User: The site on this DUF1840 domain-containing protein from Pseudomonadota mixes greasy helical side chains with acidic groups and a loop of exposed backbone. How can an antibody Fv cover the first while giving the others polar partners?

The target is: MVTQFSCSSSSTFIVTKDLAPIIFKTIEKEALSEGIILNHEFDASLSALKKIAELDIQTDGNIPLSVRFYPLIQMINVAKSSNDKFILWKSLR

The starting Fv is: VH: EVKLQQSGAELVKPGASVKLSCTASGFSITDSVIHWVKQRPGQGLEWIGRISAIKGDTKYDPKFQGKATITVDMYSNIAYLRLTSLTSEDTAVYYCGRFLFVEGKDLWGAGTTVTVSS VL: DIELTQSPSSVPVTLGESVSISCRSSTSLSFANTNSALYWFLQRPGQSPQLLIYYASERASGVSDRFSGSGSGTDFTLRISRVEAGDFGVYYCLQGLQYPFTFGSGTKLEIK

Folding the sequences together gives this model.
């Protein structure tokens, strides 16, 4: 199953089943079939994503976490600058 | 004020080994990924490898497998590059760097010159 | 390994001119809709490299808007407007899509 992230100010993107749990743990969200990142959570989520991306401790595979996290980092940055209220995620079957 | 301070120039004989140091100031190396880059005289940049310090996880360019070993000492806040079985091809400047690409920031040491001479 | 080919190898430029430098990848560097894991560095004579552009088109912190990156997939360009004395040196592209990271061969910008 894959997870779709969406926001009114950005194009949607899909996160693979191996990456989604890492993202949810990083931004301190439960791995529910749907949910939101609220505007007041943008700064904390952004800080956590950047920190985990910088550590790059994933030893399997050759793609840096900085690359894999960047679409969400970019979406949060755009949502902040546009003063969007939330970012939505939904599991797709 | 964050910086990476590299050890001084090395003059070494063929077949010997050398260990270069890269000391972090203003941040903890345990929270970082440190990269090593080689530049031969008058030549371009070559990526050697990197270490994620917290678990000692390393990645290397295959050309440097067996030649280079990257380690870290978390107590002293130092990353190391060990080069073995030195030849004239190893004569170069060696840079360490911390690259925060998601933030568009980079931090480099000044480089350490290694000269391999008989 | 992903191979990066830079052109030209050197370019003489008069102060105040604009110039473009090319980097081509053997494999697509795309990882998101409009993003590519391609980075540009400048190495001034006797100095360490300095990041200019990340993710193909984003300017690094403190970098002048005279520098702009463009391109996607396999073909990338760095444009330097109104060249100043501090812009001379060697420009390198780097792919950071996957390990091992690889640098291009460099483009030397020199005063005409």

Expert: It has to fit in both shape and chemistry, since burying a polar group without a partner costs energy. The structures and binding effects here all come from a model's predictions, with nothing measured. Binder residues carry H: or L: for the heavy or light chain, and target residues have no prefix. Numbering runs sequentially along each chain, not by an antibody scheme. Each mutant is compared with the working design, the best so far.

User: What does H:Arg50Val/L:Tyr54His do? The arginine forms a salt bridge with Asp56 and hydrogen-bonds to its backbone, while the framework tyrosine grazes Tyr70.

Expert: This mutant ranks lower, and it cannot be placed reliably on the target. Losing the charge pair is a plausible cause, but the two substitutions are not separated.

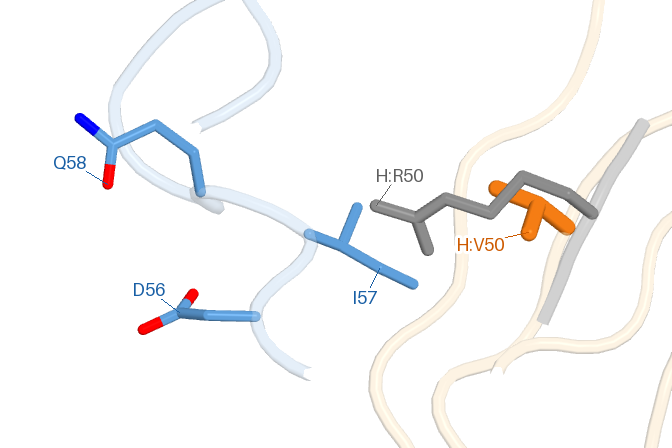
H:Arg50Val is shown near Asp56, Ile57 and Gln58, with the old side chain gray, the new one orange and target residues blue. These views use one predicted model apiece and draw its polar contacts as dashes; some don't hold up in repeat predictions, and the text doesn't count them.

User: H:Ser52, in CDR-H2, hydrogen-bonds to the Leu55 backbone. How about H:Ser52Tyr?

Expert: It ranks far lower, with no dependable binding geometry. A ring may be too bulky so near the target's main chain.

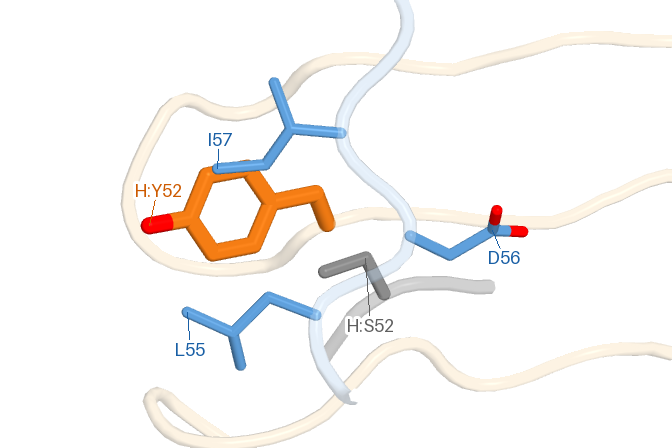
H:Ser52Tyr is shown beside Leu55, Asp56 and Ile57.

User: And H:Arg50Gly/L:Tyr55Asn? The arginine pairs with Asp56, and the CDR-L2 tyrosine lies against Tyr70 and hydrogen-bonds to the Ser66 backbone.

Expert: The pair ranks lower, and its contacts are uncertain. Glycine cannot form the salt bridge and asparagine has no aromatic face, so either loss could be responsible.

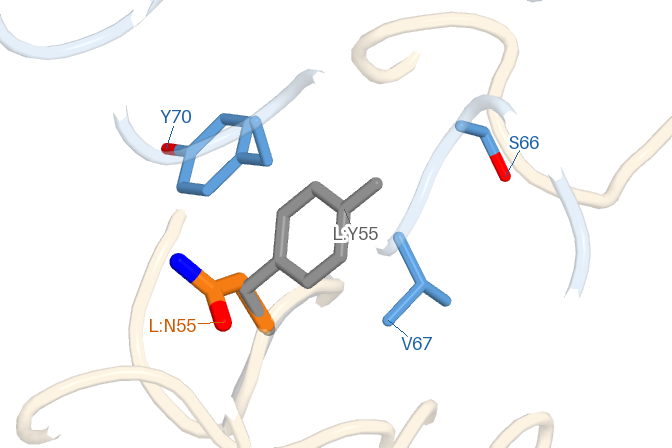
L:Tyr55Asn is overlaid on the earlier design's pose, near Ser66, Val67 and Tyr70.

User: In CDR-H1, H:Ser28 has no consistent target contact and H:Thr30 only brushes Leu55. What about H:Ser28Thr/H:Thr30Lys?

Expert: This one ranks higher and becomes the working design. H:Thr28 still has no lasting contact and H:Lys30 just brushes Leu55, so the contacts do not explain the gain.

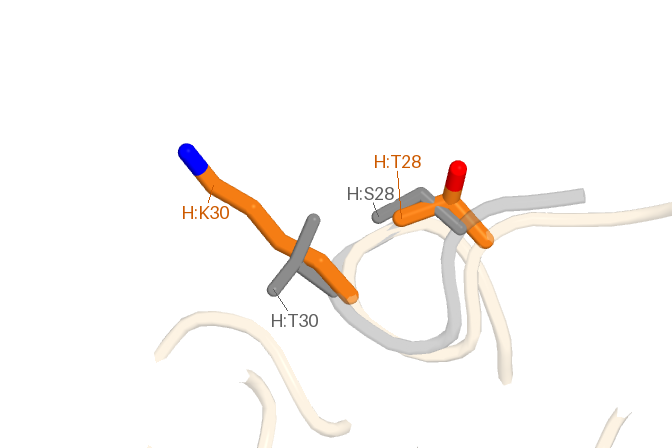
H:Ser28Thr/H:Thr30Lys is shown with no target residue near enough to draw.

User: On this new background, how does H:Ser52Tyr fare? The serine still bonds to the Leu55 backbone.

Expert: Again it ranks far lower. The tyrosine rests against Leu55 and Ile57, but the hydrogen bond is gone and H:Ile54 loses its contact with Ile57. The ring seems to gain its place at a neighbor's expense.

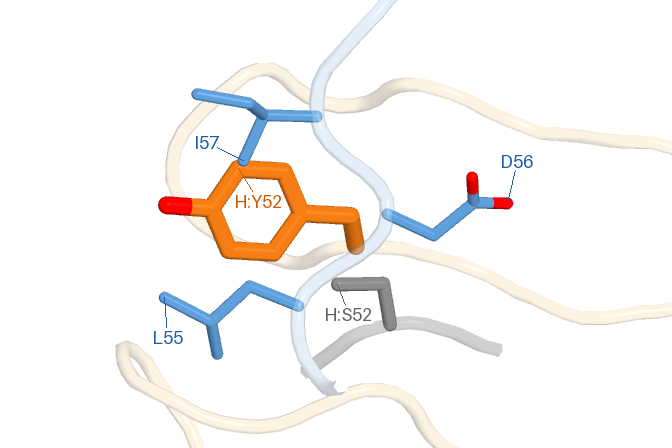
H:Ser52Tyr appears with Leu55, Asp56 and Ile57.

User: H:Val33, in CDR-H1, sits against Leu55. What happens with H:Val33Ile?

Expert: Isoleucine ranks lower. It reaches Glu54 and Asp56 as well as Leu55, while H:Ile54 comes off Ile57 and H:Lys59 off Gln58. The extra carbon probably crowds the site, and it offers nothing polar to those acidic residues.

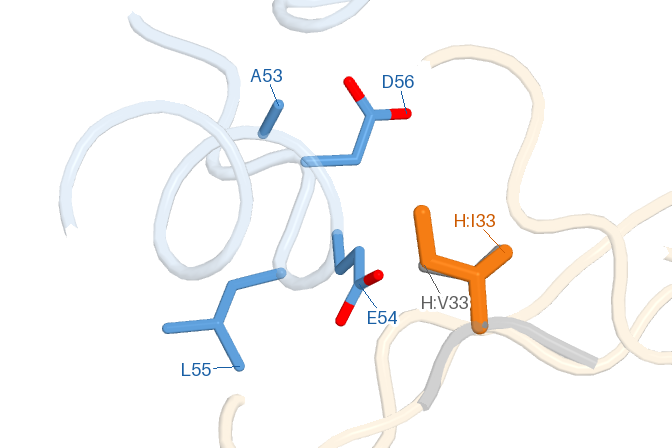
H:Val33Ile is shown with Ala53, Glu54, Leu55 and Asp56.

User: L:Tyr99, in CDR-L3, hydrogen-bonds to Asp56, lies against Asp56, Asn62 and Pro64, and shares a backbone hydrogen bond with Asn62. What does L:Tyr99Phe do?

Expert: The mutant ranks lower. Phenylalanine keeps the backbone bond and the packing with Asn62 and Pro64, but no longer engages Asp56. Since only the hydroxyl is removed, its bond to Asp56 likely contributes to predicted binding.

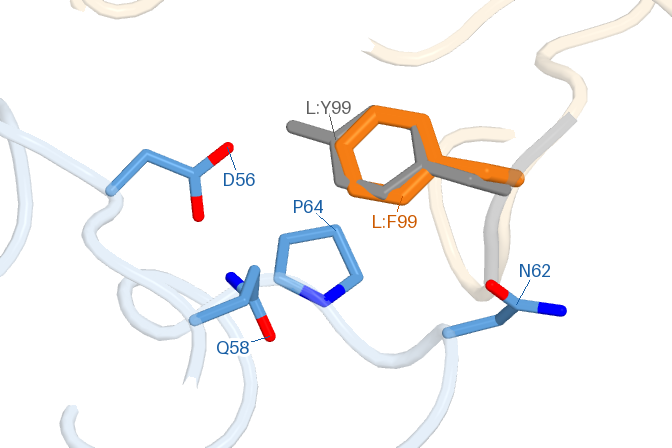
L:Tyr99Phe is shown among Asp56, Gln58, Asn62 and Pro64.

User: What if H:Ser52Met replaces the serine that bonds to the Leu55 backbone?

Expert: That ranks far lower. Methionine touches Leu55 and Ile57, but H:Ile54 loses Ile57 and H:Lys59 loses its bond to the Gly61 backbone. Even flexible bulk appears to disturb the rest of CDR-H2.

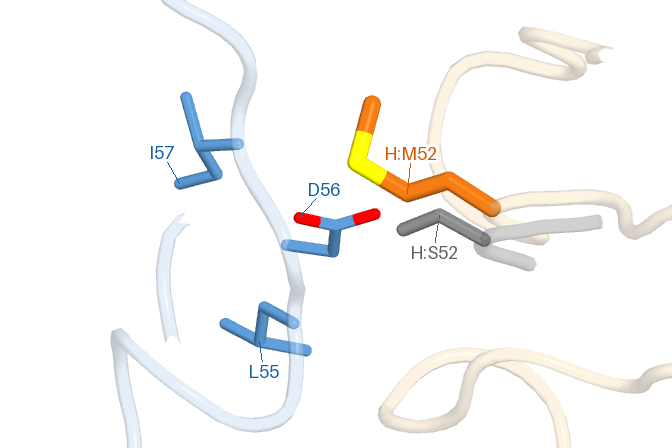
H:Ser52Met is drawn beside Leu55, Asp56 and Ile57.

User: And L:Tyr99Gln, where the tyrosine bonds to Asp56 and covers Asn62 and Pro64?

Expert: Glutamine ranks far lower, and its placement is unresolved. It can form hydrogen bonds yet fares worse than phenylalanine, which suggests that the ring's shape matters too.

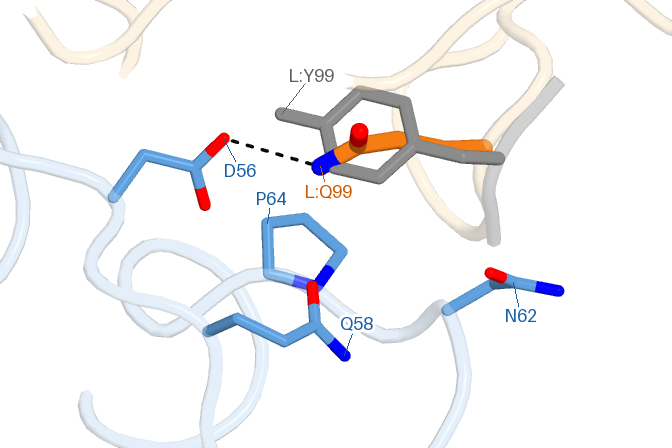
L:Tyr99Gln appears with Asp56, Gln58, Asn62 and Pro64.

User: H:Lys30 only skims Leu55. What does the reversion H:Lys30Thr show?

Expert: The ranking is about the same, and the working design keeps lysine. Threonine skims Leu55 too. This points to H:Thr28 as the likelier source of the earlier gain, though no contact shows why.

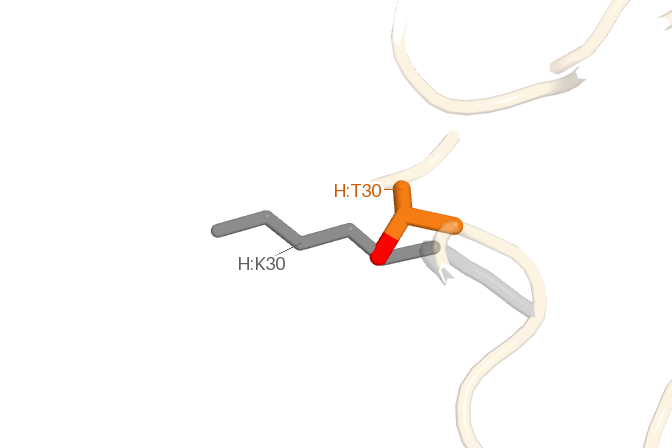
H:Lys30Thr is shown with no target residue within drawing range.

User: How about H:Ser32Thr/L:Tyr99Pro? The CDR-H1 serine grazes Glu54, and the tyrosine engages Asp56, Asn62 and Pro64.

Expert: Together they rank far lower. H:Thr32 lightly touches Glu54 and Leu55, while L:Pro99 keeps only packing against Asn62. Elsewhere, H:Ile54 loses Ile57, and the bonds from H:Lys59 to Gly61 and L:Asn35 to Gln74 disappear. Proline lacks both the aromatic ring and a backbone NH, making it the likelier culprit, although it is not isolated here.

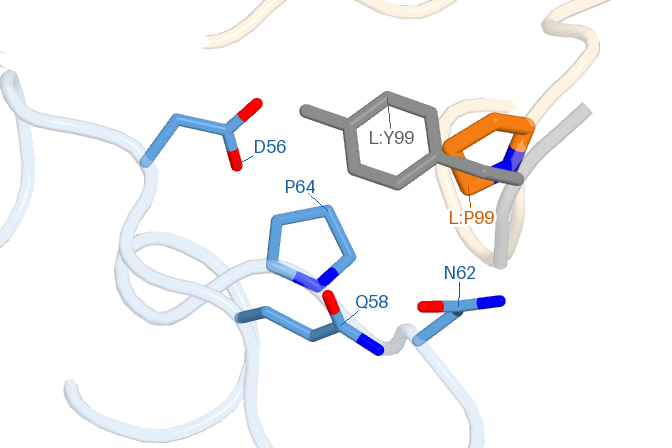
L:Tyr99Pro is shown near Asp56, Gln58, Asn62 and Pro64.

User: What about H:Ser52Gly, at the serine that bonds to the Leu55 backbone?

Expert: It ranks about level with the working design, so serine stays. Glycine makes no persistent target contact, so the hydrogen bond seems dispensable. Taken with tyrosine and methionine, this suggests that the position mainly needs to be small.

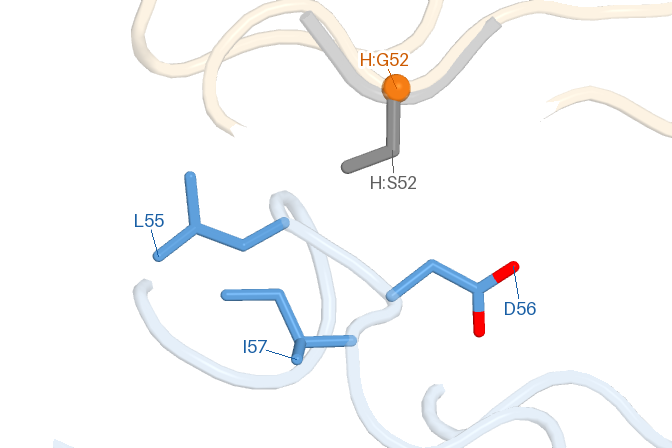
H:Ser52Gly is drawn with Leu55, Asp56 and Ile57.

User: H:Val33 rests on Leu55. How does H:Val33Thr do?

Expert: Threonine ranks higher and joins the working design. It hydrogen-bonds to the backbone of Glu54 and Leu55, and neighboring H:Ser32 gains a bond to Glu54. Threonine is close to valine in shape, with a hydroxyl in place of a methyl, so it probably satisfies the exposed backbone without the crowding of isoleucine.

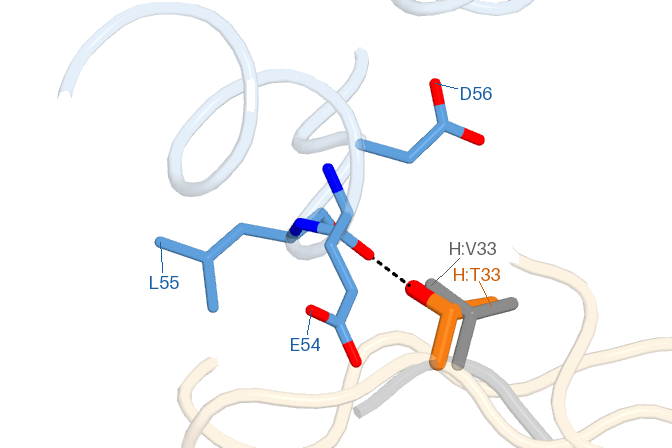
H:Val33Thr is shown beside Glu54, Leu55 and Asp56.

User: What does L:Gly96Arg/L:Tyr99Arg do? The CDR-L3 glycine brushes Pro64 and Val67, and the tyrosine still meets Asp56, Asn62 and Pro64.

Expert: It ranks far lower, despite new polar contacts. L:Arg96 bonds to Ser66, and L:Arg99 forms a salt bridge with Asp56 and bonds to the Gly61 backbone, but leaves Pro64. The heavy chain gains some contacts with Ile57 and Glu54, while H:Ser32 loses its Glu54 bond and H:Lys59 loses Gln58 and Gly61. Burying two flexible, charged side chains may cost more than their bonds repay.

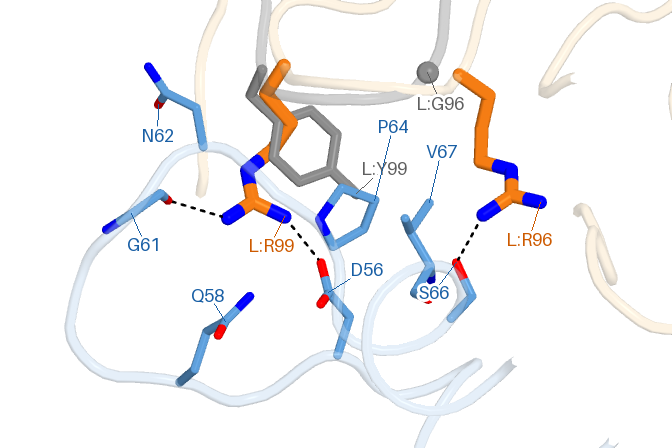
L:Gly96Arg/L:Tyr99Arg is shown with Asp56, Gly61, Asn62, Pro64, Ser66 and Val67.

User: And H:Val102Ser/L:Tyr99Asn? The CDR-H3 valine nestles among Lys50, Ser66, Tyr70 and Ile73, while the tyrosine spans Asp56, Asn62 and Pro64.

Expert: This mutant ranks far lower and yields no trustworthy arrangement. Small polar residues probably give up packing in both places, though the share of each is unknown.

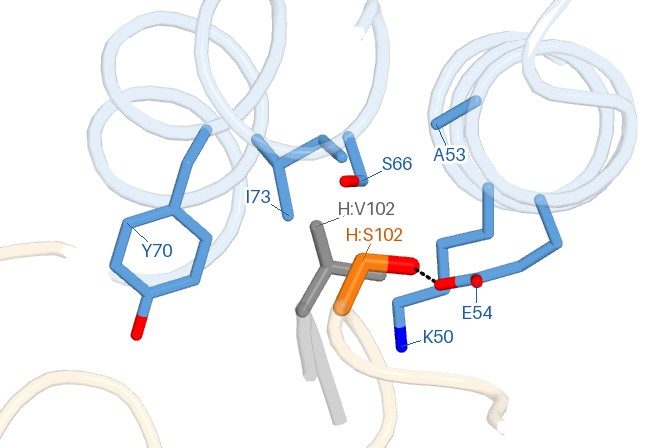
H:Val102Ser is shown among Lys50, Ser66, Tyr70 and Ile73.

User: H:Asp57, in CDR-H2, lightly touches the target's Asp56, Ile57 and Gln58. What about H:Asp57Ser/L:Tyr99Asn, which also replaces that same tyrosine?

Expert: It too ranks far lower, with contacts too uncertain to describe. The shared L:Tyr99Asn is the natural suspect, but H:Asp57Ser cannot be judged separately.

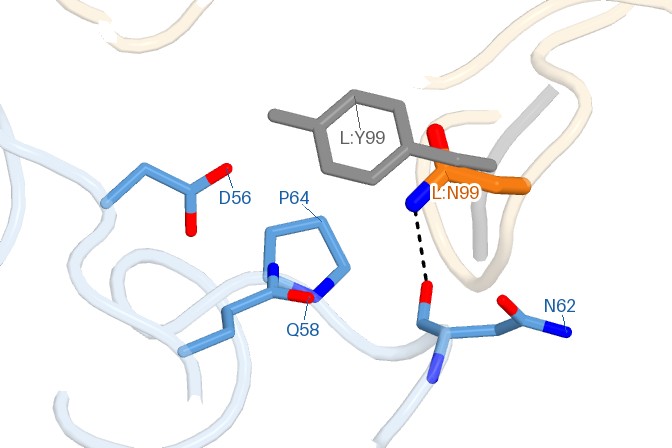
L:Tyr99Asn appears beside Asp56, Gln58, Asn62 and Pro64.

User: How does L:Leu97Phe/L:Tyr99Leu fare? In CDR-L3, the leucine grazes Asn62, Ile63, Pro64 and Val67, and the tyrosine bonds to Asp56 and covers Asn62 and Pro64.

Expert: The pair ranks far lower, and the binder shifts on the target. L:Phe97 settles against Ile63 and Val67. L:Leu99 touches Gln58 and Asn62 and keeps the backbone bond, but loses Asp56 and Pro64. H:Lys55 comes off Ile57, and H:Lys59 off Gln58 and Gly61. The added nonpolar contact apparently cannot make up for these losses.

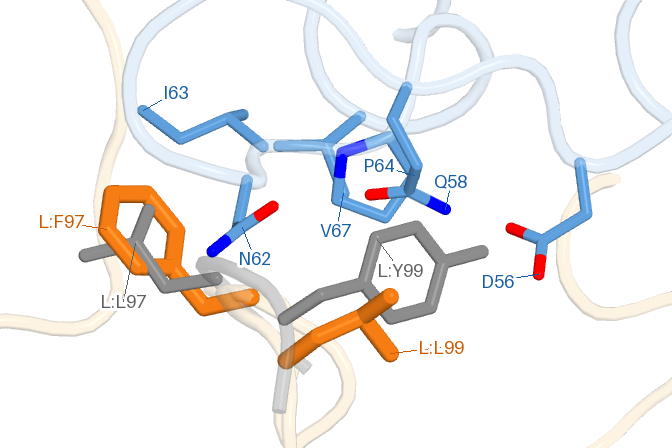
L:Leu97Phe/L:Tyr99Leu is drawn with Asp56, Gln58, Asn62, Ile63, Pro64 and Val67.

User: And H:Lys55Met/L:Tyr99Leu? The CDR-H2 lysine lies along Ile57, and the tyrosine meets Asp56, Asn62 and Pro64.

Expert: It ranks far lower. Methionine contacts Leu55 and Ile57, and H:Ile54 and H:Val102 gain some packing. L:Leu99 touches Gln58 and keeps the Asn62 backbone bond but again misses Asp56 and Pro64, while H:Lys59 loses Gln58, Gly61 and Asn62. Losing the tyrosine is the probable cause, with methionine's own effect unknown.

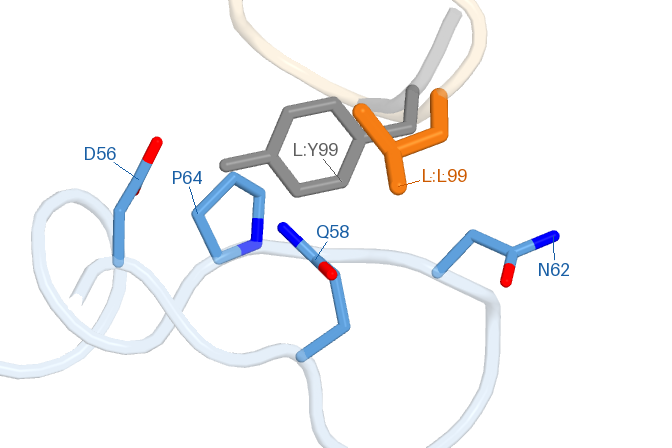
L:Tyr99Leu is shown near Asp56, Gln58, Asn62 and Pro64.

User: Which design comes out best overall?

Expert: The one carrying H:Ser28Thr/H:Thr30Lys/H:Val33Thr. It ranks far higher than the start, and its predicted interface is moderately confident.

Its sequence is: VH: EVKLQQSGAELVKPGASVKLSCTASGFTIKDSTIHWVKQRPGQGLEWIGRISAIKGDTKYDPKFQGKATITVDMYSNIAYLRLTSLTSEDTAVYYCGRFLFVEGKDLWGAGTTVTVSS VL: DIELTQSPSSVPVTLGESVSISCRSSTSLSFANTNSALYWFLQRPGQSPQLLIYYASERASGVSDRFSGSGSGTDFTLRISRVEAGDFGVYYCLQGLQYPFTFGSGTKLEIK

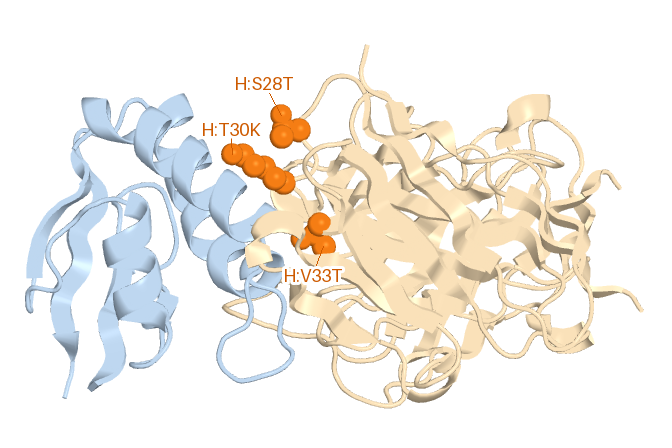
The whole final complex is shown with the target pale blue, the binder pale orange and the side chains that differ from the start as orange spheres.

User: So what does this target want from a binder?

Expert: The predictions favor closely fitted polar partners along the stretch from Glu54 to Asp56. At H:33 that means threonine, whose hydroxyl reaches the backbone, over valine or the larger isoleucine. At H:52 they favor a small residue, serine or glycine. At L:99 they favor tyrosine, which offers a hydroxyl to Asp56 and a ring to Asn62 and Pro64; every mutant replacing it ranks lower.

They also support keeping the positive charge of H:Arg50 at Asp56, and the nonpolar H:Val102 and aromatic L:Tyr55 against Tyr70, though that evidence comes only from double mutants. H:Lys59 along the target loop and L:Phe31 and L:Asn35 on the helix also carry the modelled interface, but are never varied. H:Thr28 seems worth keeping, for reasons the contacts do not reveal.

The things to avoid are bulk at H:52, a larger greasy residue at H:33, and trading away the L:99 tyrosine. Against this site, mutants that gain contacts while dislodging established ones tend to rank lower.